The target was the peptidase inhibitor family I36 protein from Streptomyces luteireticuli.

Target sequence: MRVGFARLATCAGAVALLAGLSATSATATARVAPDSGDCRQGEFCLWDDADYQGRFGFFTSQVANLRQNGLNDNVSSVINKTDRSWCLYRDADFSGEYRVIRPGQWVPNLRNSTWGFNDMASSARPC

Starting nanobody (numbered sequentially along the chain): QVQLVESGGGPVEAGGSLRLSCAASGRISDRYSMAWFRQAPGKEREFLSVLWLQDGETSIADSVKGRFTMSRDPAKITVYLQMNGLKPEDTAVYYCAASSRRGYGVSPTPSEYDDWGQGTQVTVSS

Modelled complex:
């Protein structure tokens, strides 16, 4: 049948609809096993131990002083399940050096060379 | 299950003060957090404050910071909301809520709380 390209284009159109469904790329983020029940969709989450362990904090808006949550200078892992980038600041009130955690990003250990920010965060906000 | 009973609501003049109480009973423990919400007629429930029973730490919503203070009775599982400088716009049904969710988070979403009291009416006259 000579209409193969037209059918492929039609399938490509159907694939575009599936690409819209594949925009549910939530599947790519679903594999953070140990903590998936703790950090919920729409939250920015922090732990005082690596690999999403220990004392846990969850936030939907800025936190000017993590000391109030027992997490000041102890944060070792982070998950951003919000649709915004979040900045982790060294000092309270969003001051000092910071690191950007992008939407959907998981950081199992802030000590690694990419981050170099283990036990340093004192405040956080969407940025 | 956890049972929550609010008290201390009622009429108050603008500028006045009230202290609400919420007594908790049943299968509640120090891992729980307890929160205050309010609901004005025709509006959604608004988060006001949370207290974590493990260590007594609190967080207060910006809209009432400086006027409202949350605390607990050290001898029993009763939390309080001290409301000062009351305004007519503070008129609402005030609800106590409890969550067994671990962690030190502030989530203003009512679905995060497992147990609710029946509410106490606060009416602030001008």
């Amino acid at each position: 049948m000579r209409v193969g390209f037209a059918r492929l284009a039609t399938c490509a159109g159907a694939v575009a609809l599936l690409a819209g469904l594949s925009a549910t790329s939530a599947t790519a983020t679903a594999r953070v096993a140990p903590d998936s029940g703790d950090c919920r969709q729409g939250e920015f989450c922090l732990w005082d131990d690596a690999d999403y362990q220990g004392r846990f904090g969850f936030f939907t808006s800025q936190v000017a002083n993590l000391r109030q949550n027992g997490l000041n200078d102890n944060v070792s892992s982070v998950i951003n399940k919000t649709d915004r980038s979040w900045c982790l600041y060294r000092d309270a009130d969003f001051s000092g050096e910071y690191r950007v955690i992008r939407p959907g990003q998981w950081v199992p250990n802030l000590r690694n060379s990419t981050w170099g920010f283990n036990d340093m965060a004192s405040s956080a906000r969407p940025c | 299950q956890v049972q929550l009973v609010e008290s201390g609501g009622g009429p108050v003049e603008a500028g006045g003060s009230l202290r609400l109480s919420c007594a908790a009973s049943g299968r509640i423990s120090d891992r729980y957090s307890m929160a205050w919400f309010r609901q004005a007629p025709g509006k959604e429930r608004e988060f006001l404050s949370v207290l974590w029973l493990q260590d007594g730490e609190t967080s207060i919503a910006d809209s009432v910071k400086g006027r409202f203070t949350m605390s607990r009775d050290p001898a029993k599982i009763t939390v309080y909301l001290q409301m000062n400088g009351l305004k007519p716009e503070d008129t609402a049904v005030y609800y106590c809520a409890a969550s067994s969710r671990r962690g030190y988070g502030v989530s203003p979403t009512p679905s995060e709380y497992d147990d609710w009291g029946q509410g106490t009416q606060v009416t602030v006259s001008s």

All structures were computed rather than measured, and every outcome rests on a score for the predicted interface.

## Tyr104 to Met and Val106 to Ile

The first variant changed the binder's Tyr104 to Met and Val106 to Ile, both in the CDR3 loop, and was inferior to the starting design by the score. Tyr104 had rested against target Arg55 and Asn69 and shared a backbone hydrogen bond with Phe56, while binder Val106 had grazed target Phe58, Phe59 and Thr60. The variant could not be placed reliably, so its contacts offered no explanation. The starting design remained the current lead.

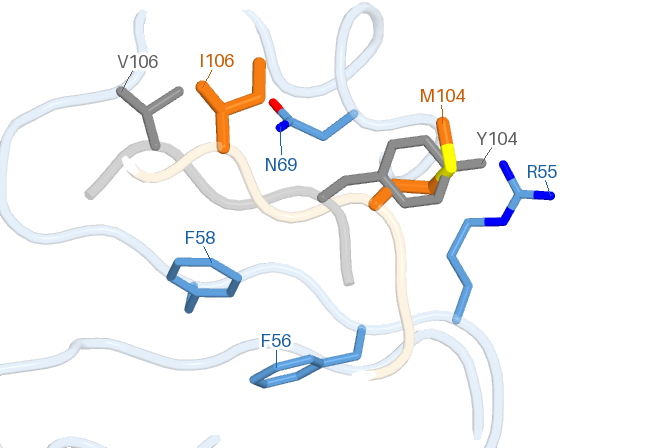
Tyr104 to Met and Val106 to Ile, with old side chains in gray, new ones in orange, and target Arg55, Phe56, Phe58 and Asn69 in blue. Dashes in these pictures mark polar contacts in a single prediction; some don't hold up in repeat predictions, and the text doesn't count them.

## Gly105 to Arg

Changing binder Gly105 to Arg gave a far inferior score. The glycine had lightly touched target Phe58, and no dependable binding pose emerged with arginine. Glycine takes little room and permits unusual backbone angles, and either property may have mattered here.

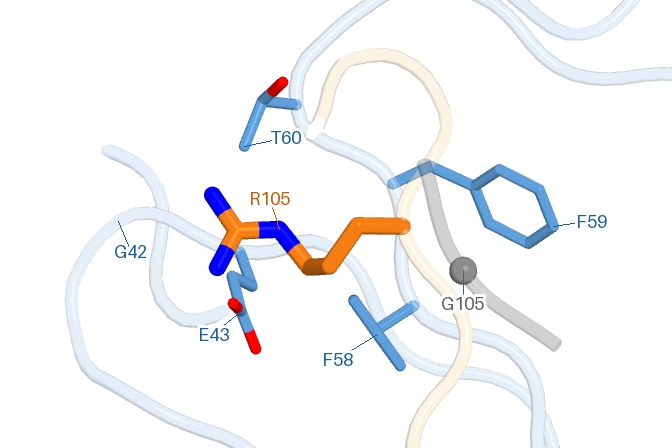
Gly105 to Arg, laid onto the earlier pose, near target Glu43, Phe58, Phe59 and Thr60.

## Tyr104 to Met

On its own, binder Tyr104 to Met was far inferior by the score. The tyrosine's contacts with target Arg55, Phe56 and Asn69 gave way to an uncertain pose, suggesting that the starting interface leaned on them. The first variant had suffered less, hinting that its Ile106 partly compensated.

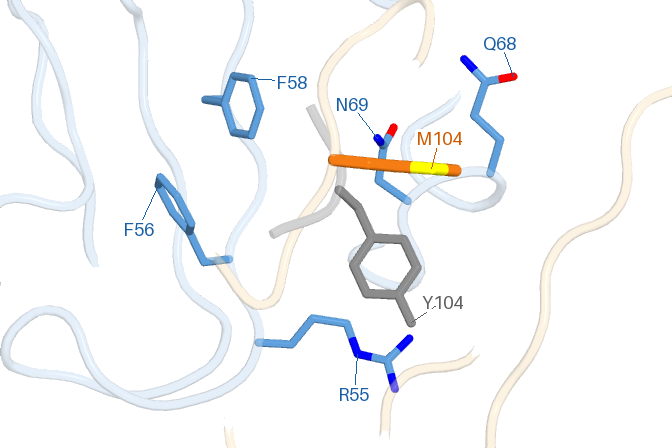
Tyr104 to Met beside target Arg55, Phe56, Phe58 and Asn69.

## Positions 54, 57, 59 and 106

This variant combined Gln54 to Arg, Glu57 to Met and Ser59 to His in the binder's CDR2 loop with Val106 to Ile. It was superior by the score and became the current lead.

Ile106, one carbon larger than valine, turned a glancing contact into packing against target Phe59 and Asn69. Binder Met57 also settled against target Asn69, whereas the glutamate had only brushed Gln68. Binder His59 newly grazed target Gln68, and position 54 made no lasting contact before or after. Better packing plausibly helped, although no single replacement could take the credit.

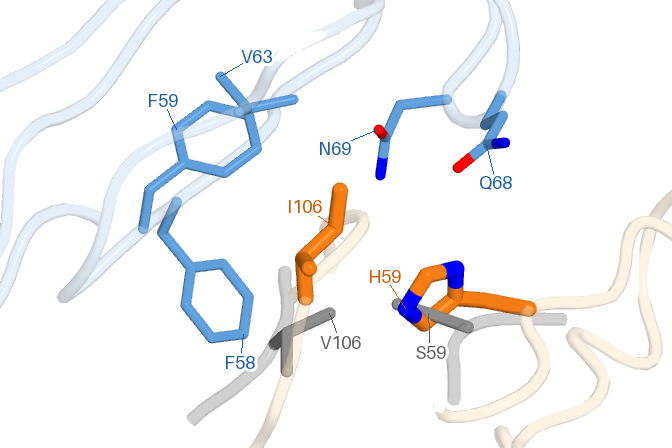
Val106 to Ile and Ser59 to His near target Phe59, Val63, Gln68 and Asn69.

## Asp55 to Asn and Pro108 to Thr

With binder Asp55 to Asn and Pro108 to Thr, the score was superior to the current lead's, and both were carried forward. Neither old residue had engaged the target consistently. Asn55 now hydrogen-bonded to the backbone of target Gln68, and Thr108 bonded to target Thr60 through both backbone and side chain.

Both replacements added hydrogen-bond donors, a possible source of the gain: asparagine has an amide, and threonine has a hydroxyl and the backbone NH that proline lacks. Elsewhere, binder Met57 moved from target Asn69 to Gln68, where binder Trp52 joined it, and framework Asp62 gained a hydrogen bond to target Gln62.

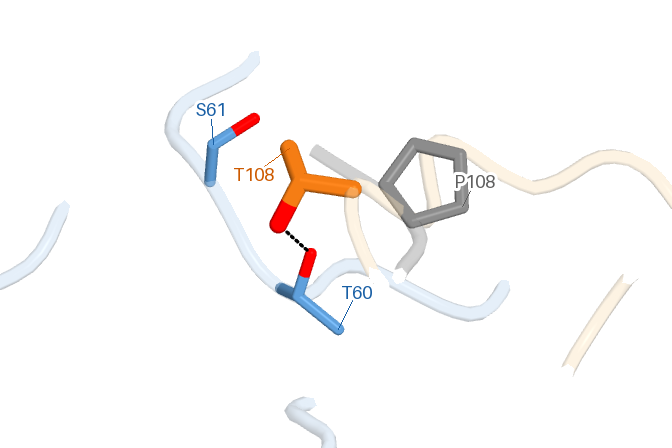
Pro108 to Thr near target Thr60 and Ser61, with the old binder laid onto the new pose.

## Tyr104 to Arg

Binder Tyr104 to Arg proved far inferior by the score. Arginine kept the backbone hydrogen bonds to target Phe56 and Asn69 but lost one that tyrosine had by now formed with Phe58. Where the ring had packed against target Arg55, two positive charges sat close together and probably repelled each other. Binder Arg102 also lost its packing against target Phe56.

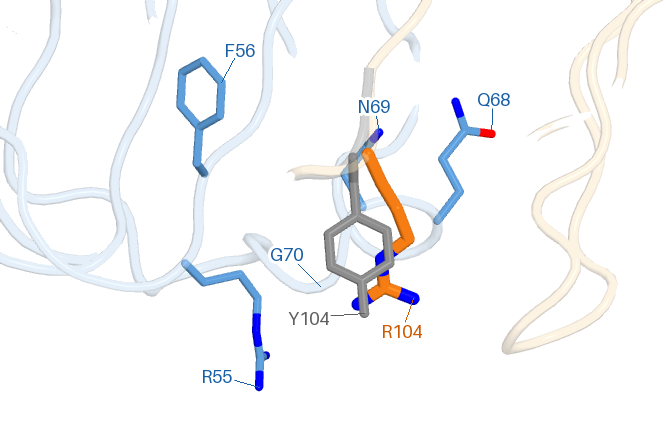
Tyr104 to Arg beside target Arg55, Phe56 and Asn69.

## Met57 to Val

The variant carrying binder Met57 to Val scored as inferior to the current lead. Valine still lay against target Gln68, but binder Trp52 no longer did, and binder Tyr104 lost its backbone bond to target Asn69. The shorter, branched side chain may have shifted how the neighboring loops sat.

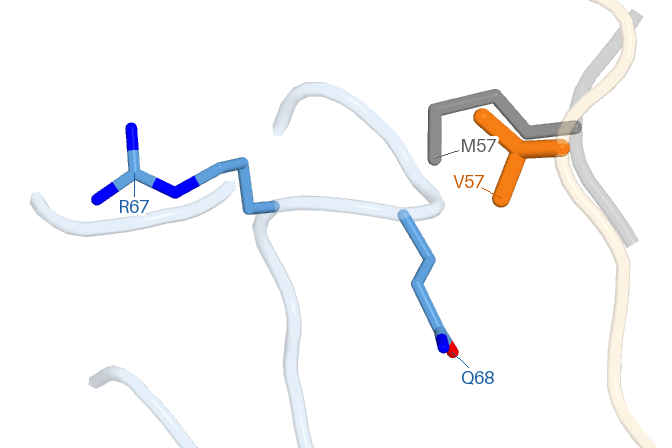
Met57 to Val next to target Arg67 and Gln68.

## Tyr104 to Met

Made in the current lead, binder Tyr104 to Met was superior by the score and was kept. Methionine preserved the backbone bonds to target Phe56 and Asn69 and the packing against Asn69, while giving up tyrosine's contacts with target Arg55 and Phe58.

Those contacts did not explain the gain. The same replacement had badly hurt the starting design, so the contacts acquired since then may have held the binder in place without the ring. A replacement's effect can depend on the sequence around it.

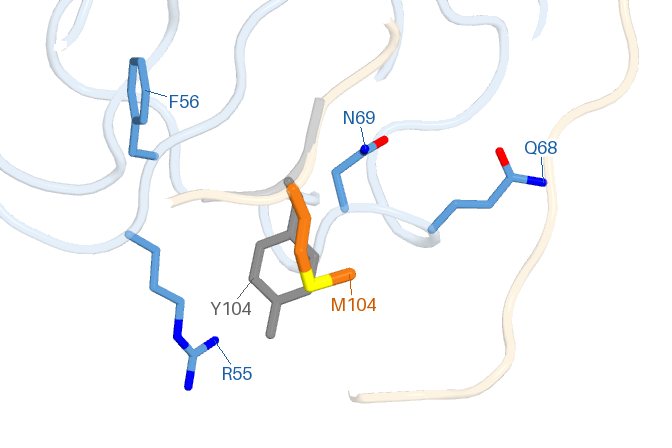
Tyr104 to Met with target Arg55, Phe56, Gln68 and Asn69.

## His59 to Gln

An inferior score followed the replacement of binder His59 to Gln. Histidine had only skimmed target Gln62 and Gln68, whereas glutamine packed against Gln68 and hydrogen-bonded to Asn69 and the Asn65 backbone. However, binder Asn55 lost its bond to the target Gln68 backbone. That loss, or the cost of stripping water from polar groups, may have outweighed the new bonds.

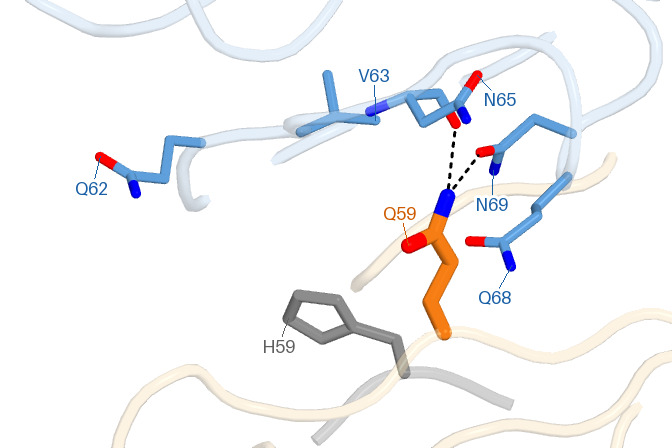
His59 to Gln among target Gln62, Asn65, Gln68 and Asn69.

## Ile106 to Val

Returning binder Ile106 to Val made the design far inferior by the score. Isoleucine had paired its backbone with target Phe58 and Thr60 and pressed its side chain against Phe59 and Val63. Valine kept the pairing and even added a bond to Thr60, but no longer packed against Val63. This single replacement suggested that filling that hydrophobic patch mattered greatly.

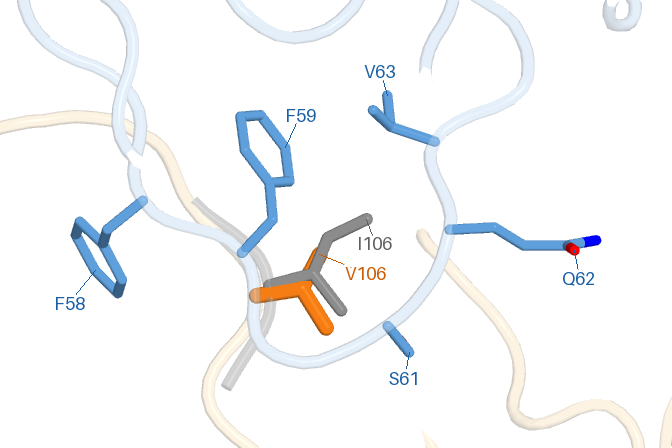
Ile106 to Val beside target Phe58, Phe59 and Val63.

## Positions 52, 102, 104 and 106

Together, binder Trp52 to His, Arg102 to Lys, Met104 to Ser and Ile106 to Asn were far inferior by the score. No reliable pose remained. In the current lead, Trp52 had lightly touched target Gln68 and Asn69, Arg102 had formed a salt bridge with target Asp38, and Met104 and Ile106 had supplied nonpolar packing. Making those last two polar was a plausible cause, but the four effects could not be separated.

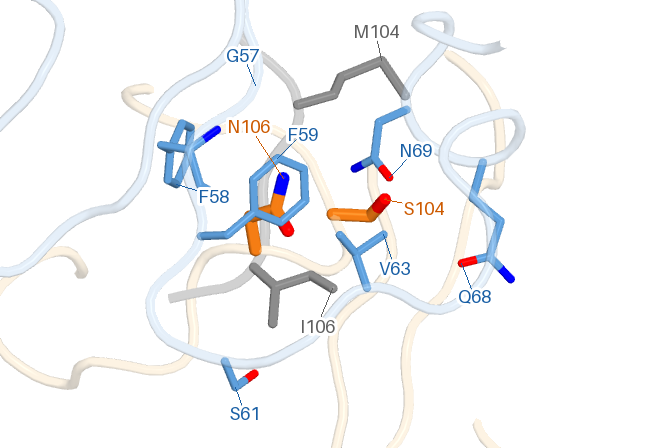
Ile106 to Asn and Met104 to Ser, laid onto the earlier pose, near target Phe58, Phe59, Val63 and Asn69.

## Arg101 to Ile and Ile106 to Tyr

Pairing binder Arg101 to Ile with Ile106 to Tyr produced a far inferior score. Arg101 had formed a salt bridge with target Glu43, bonded to the Asp38 backbone and lain against Arg40 and Phe58. Isoleucine cannot make those polar side-chain contacts, and tyrosine may have been too bulky beside target Phe59 and Val63. With the new pose uncertain, either could have been responsible.

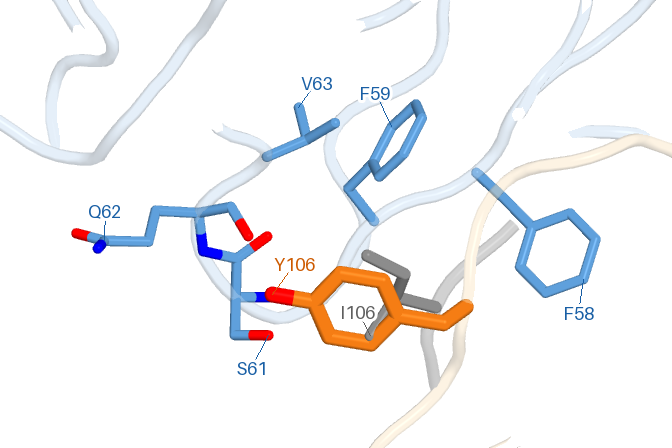
Ile106 to Tyr, laid onto the earlier pose, beside target Phe58, Phe59 and Val63.

## Ile106 to Leu and Thr109 to Lys

By the score, binder Ile106 to Leu with Thr109 to Lys was far inferior. The variant had no trustworthy placement. Leucine matches isoleucine in size but branches farther from the backbone, so it may have fitted target Phe59 and Val63 poorly. Alternatively, the long, charged lysine may have interfered where threonine had just brushed target Thr60.

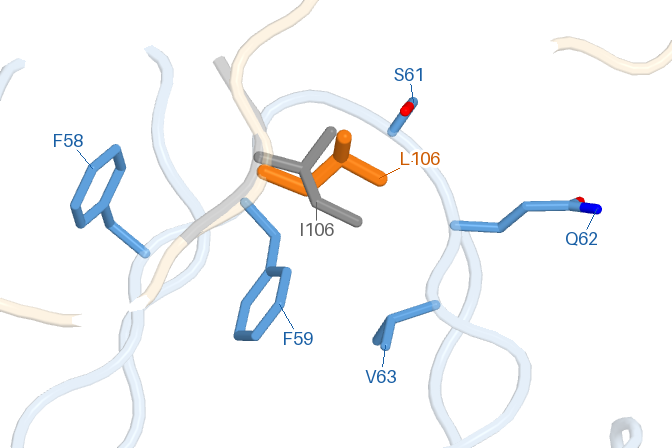
Ile106 to Leu near target Phe58, Phe59 and Val63.

## Thr58 to Val and Gly103 to Gln

Binder Thr58 to Val and Gly103 to Gln left the design far inferior by the score. Thr58 had bonded to target Gln68 through its backbone, which valine could in principle also do. Gly103 had grazed target Phe56 and Phe58, where glutamine might not fit. This remained conjecture, since neither replacement was tried alone and the pose was unresolved.

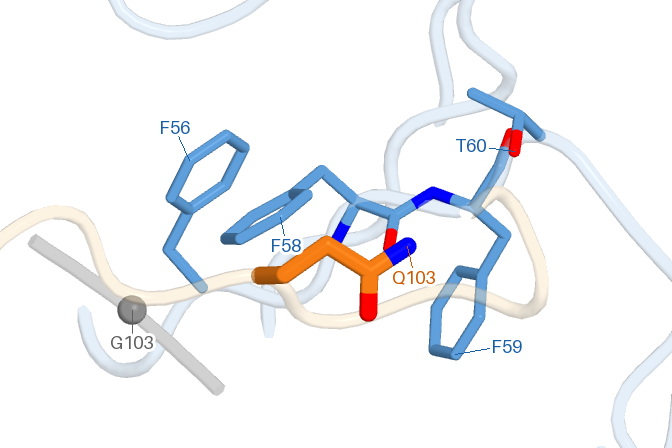
Gly103 to Gln, laid onto the earlier pose, near target Phe56 and Phe58.

## His59 to Ser and Ser111 to Asp

Binder His59 to Ser and Ser111 to Asp gave a superior score, and both were retained. Serine, the starting residue at 59, touched target Gln68 lightly, much as histidine had, but no longer brushed Gln62. Binder position 111 had no stable contact in either form, so the contacts left the improvement unexplained.

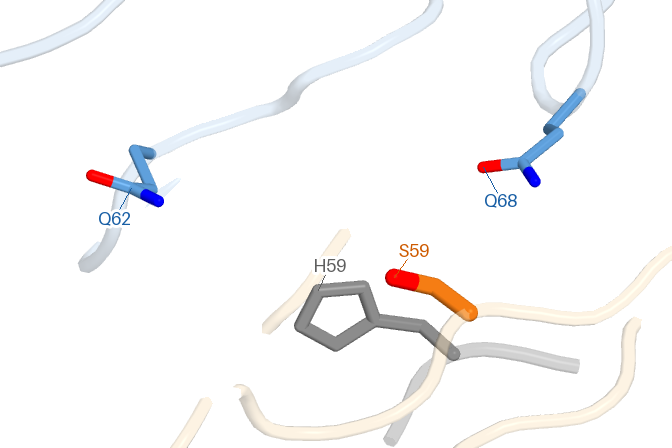
His59 to Ser near target Gln62 and Gln68.

## The final design

That last variant was the best overall, far superior to the start by the score. It carried Gln54 to Arg, Asp55 to Asn, Glu57 to Met, Tyr104 to Met, Val106 to Ile, Pro108 to Thr and Ser111 to Asp.

Final sequence: QVQLVESGGGPVEAGGSLRLSCAASGRISDRYSMAWFRQAPGKEREFLSVLWLRNGMTSIADSVKGRFTMSRDPAKITVYLQMNGLKPEDTAVYYCAASSRRGMGISTTPDEYDDWGQGTQVTVSS

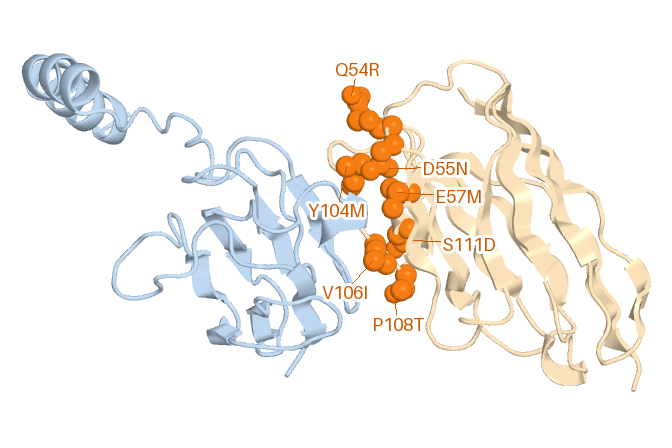
The final complex, with the target in pale blue, the binder in pale orange and side chains that differ from the start as orange spheres.

## What the predictions favored

The predictions favored a CDR3 that paired its backbone with target Phe56, Phe58 and Thr60. The clearest side-chain preference was isoleucine at binder position 106, covering target Phe59 and Val63. Binder Thr108 offered hydrogen bonds to target Thr60, while position 104 suited a large, uncharged residue against target Asn69, with methionine preferred only after other contacts had developed.

On one flank, binder Arg101, Arg102 and Glu112 formed salt bridges with target Glu43, Asp38 and Arg40, respectively, although none was tested alone. On the other, target Gln68 was held by packing from binder Trp52 and Met57 and by hydrogen bonds from Asn55 and the Thr58 backbone.

In the binder, the predictions disfavored arginine at 104 or 105, valine at 57 or 106, and glutamine at 59. Replacing Gly103 or putting asparagine, leucine or tyrosine at 106 also looked risky, though these were tried only alongside other replacements.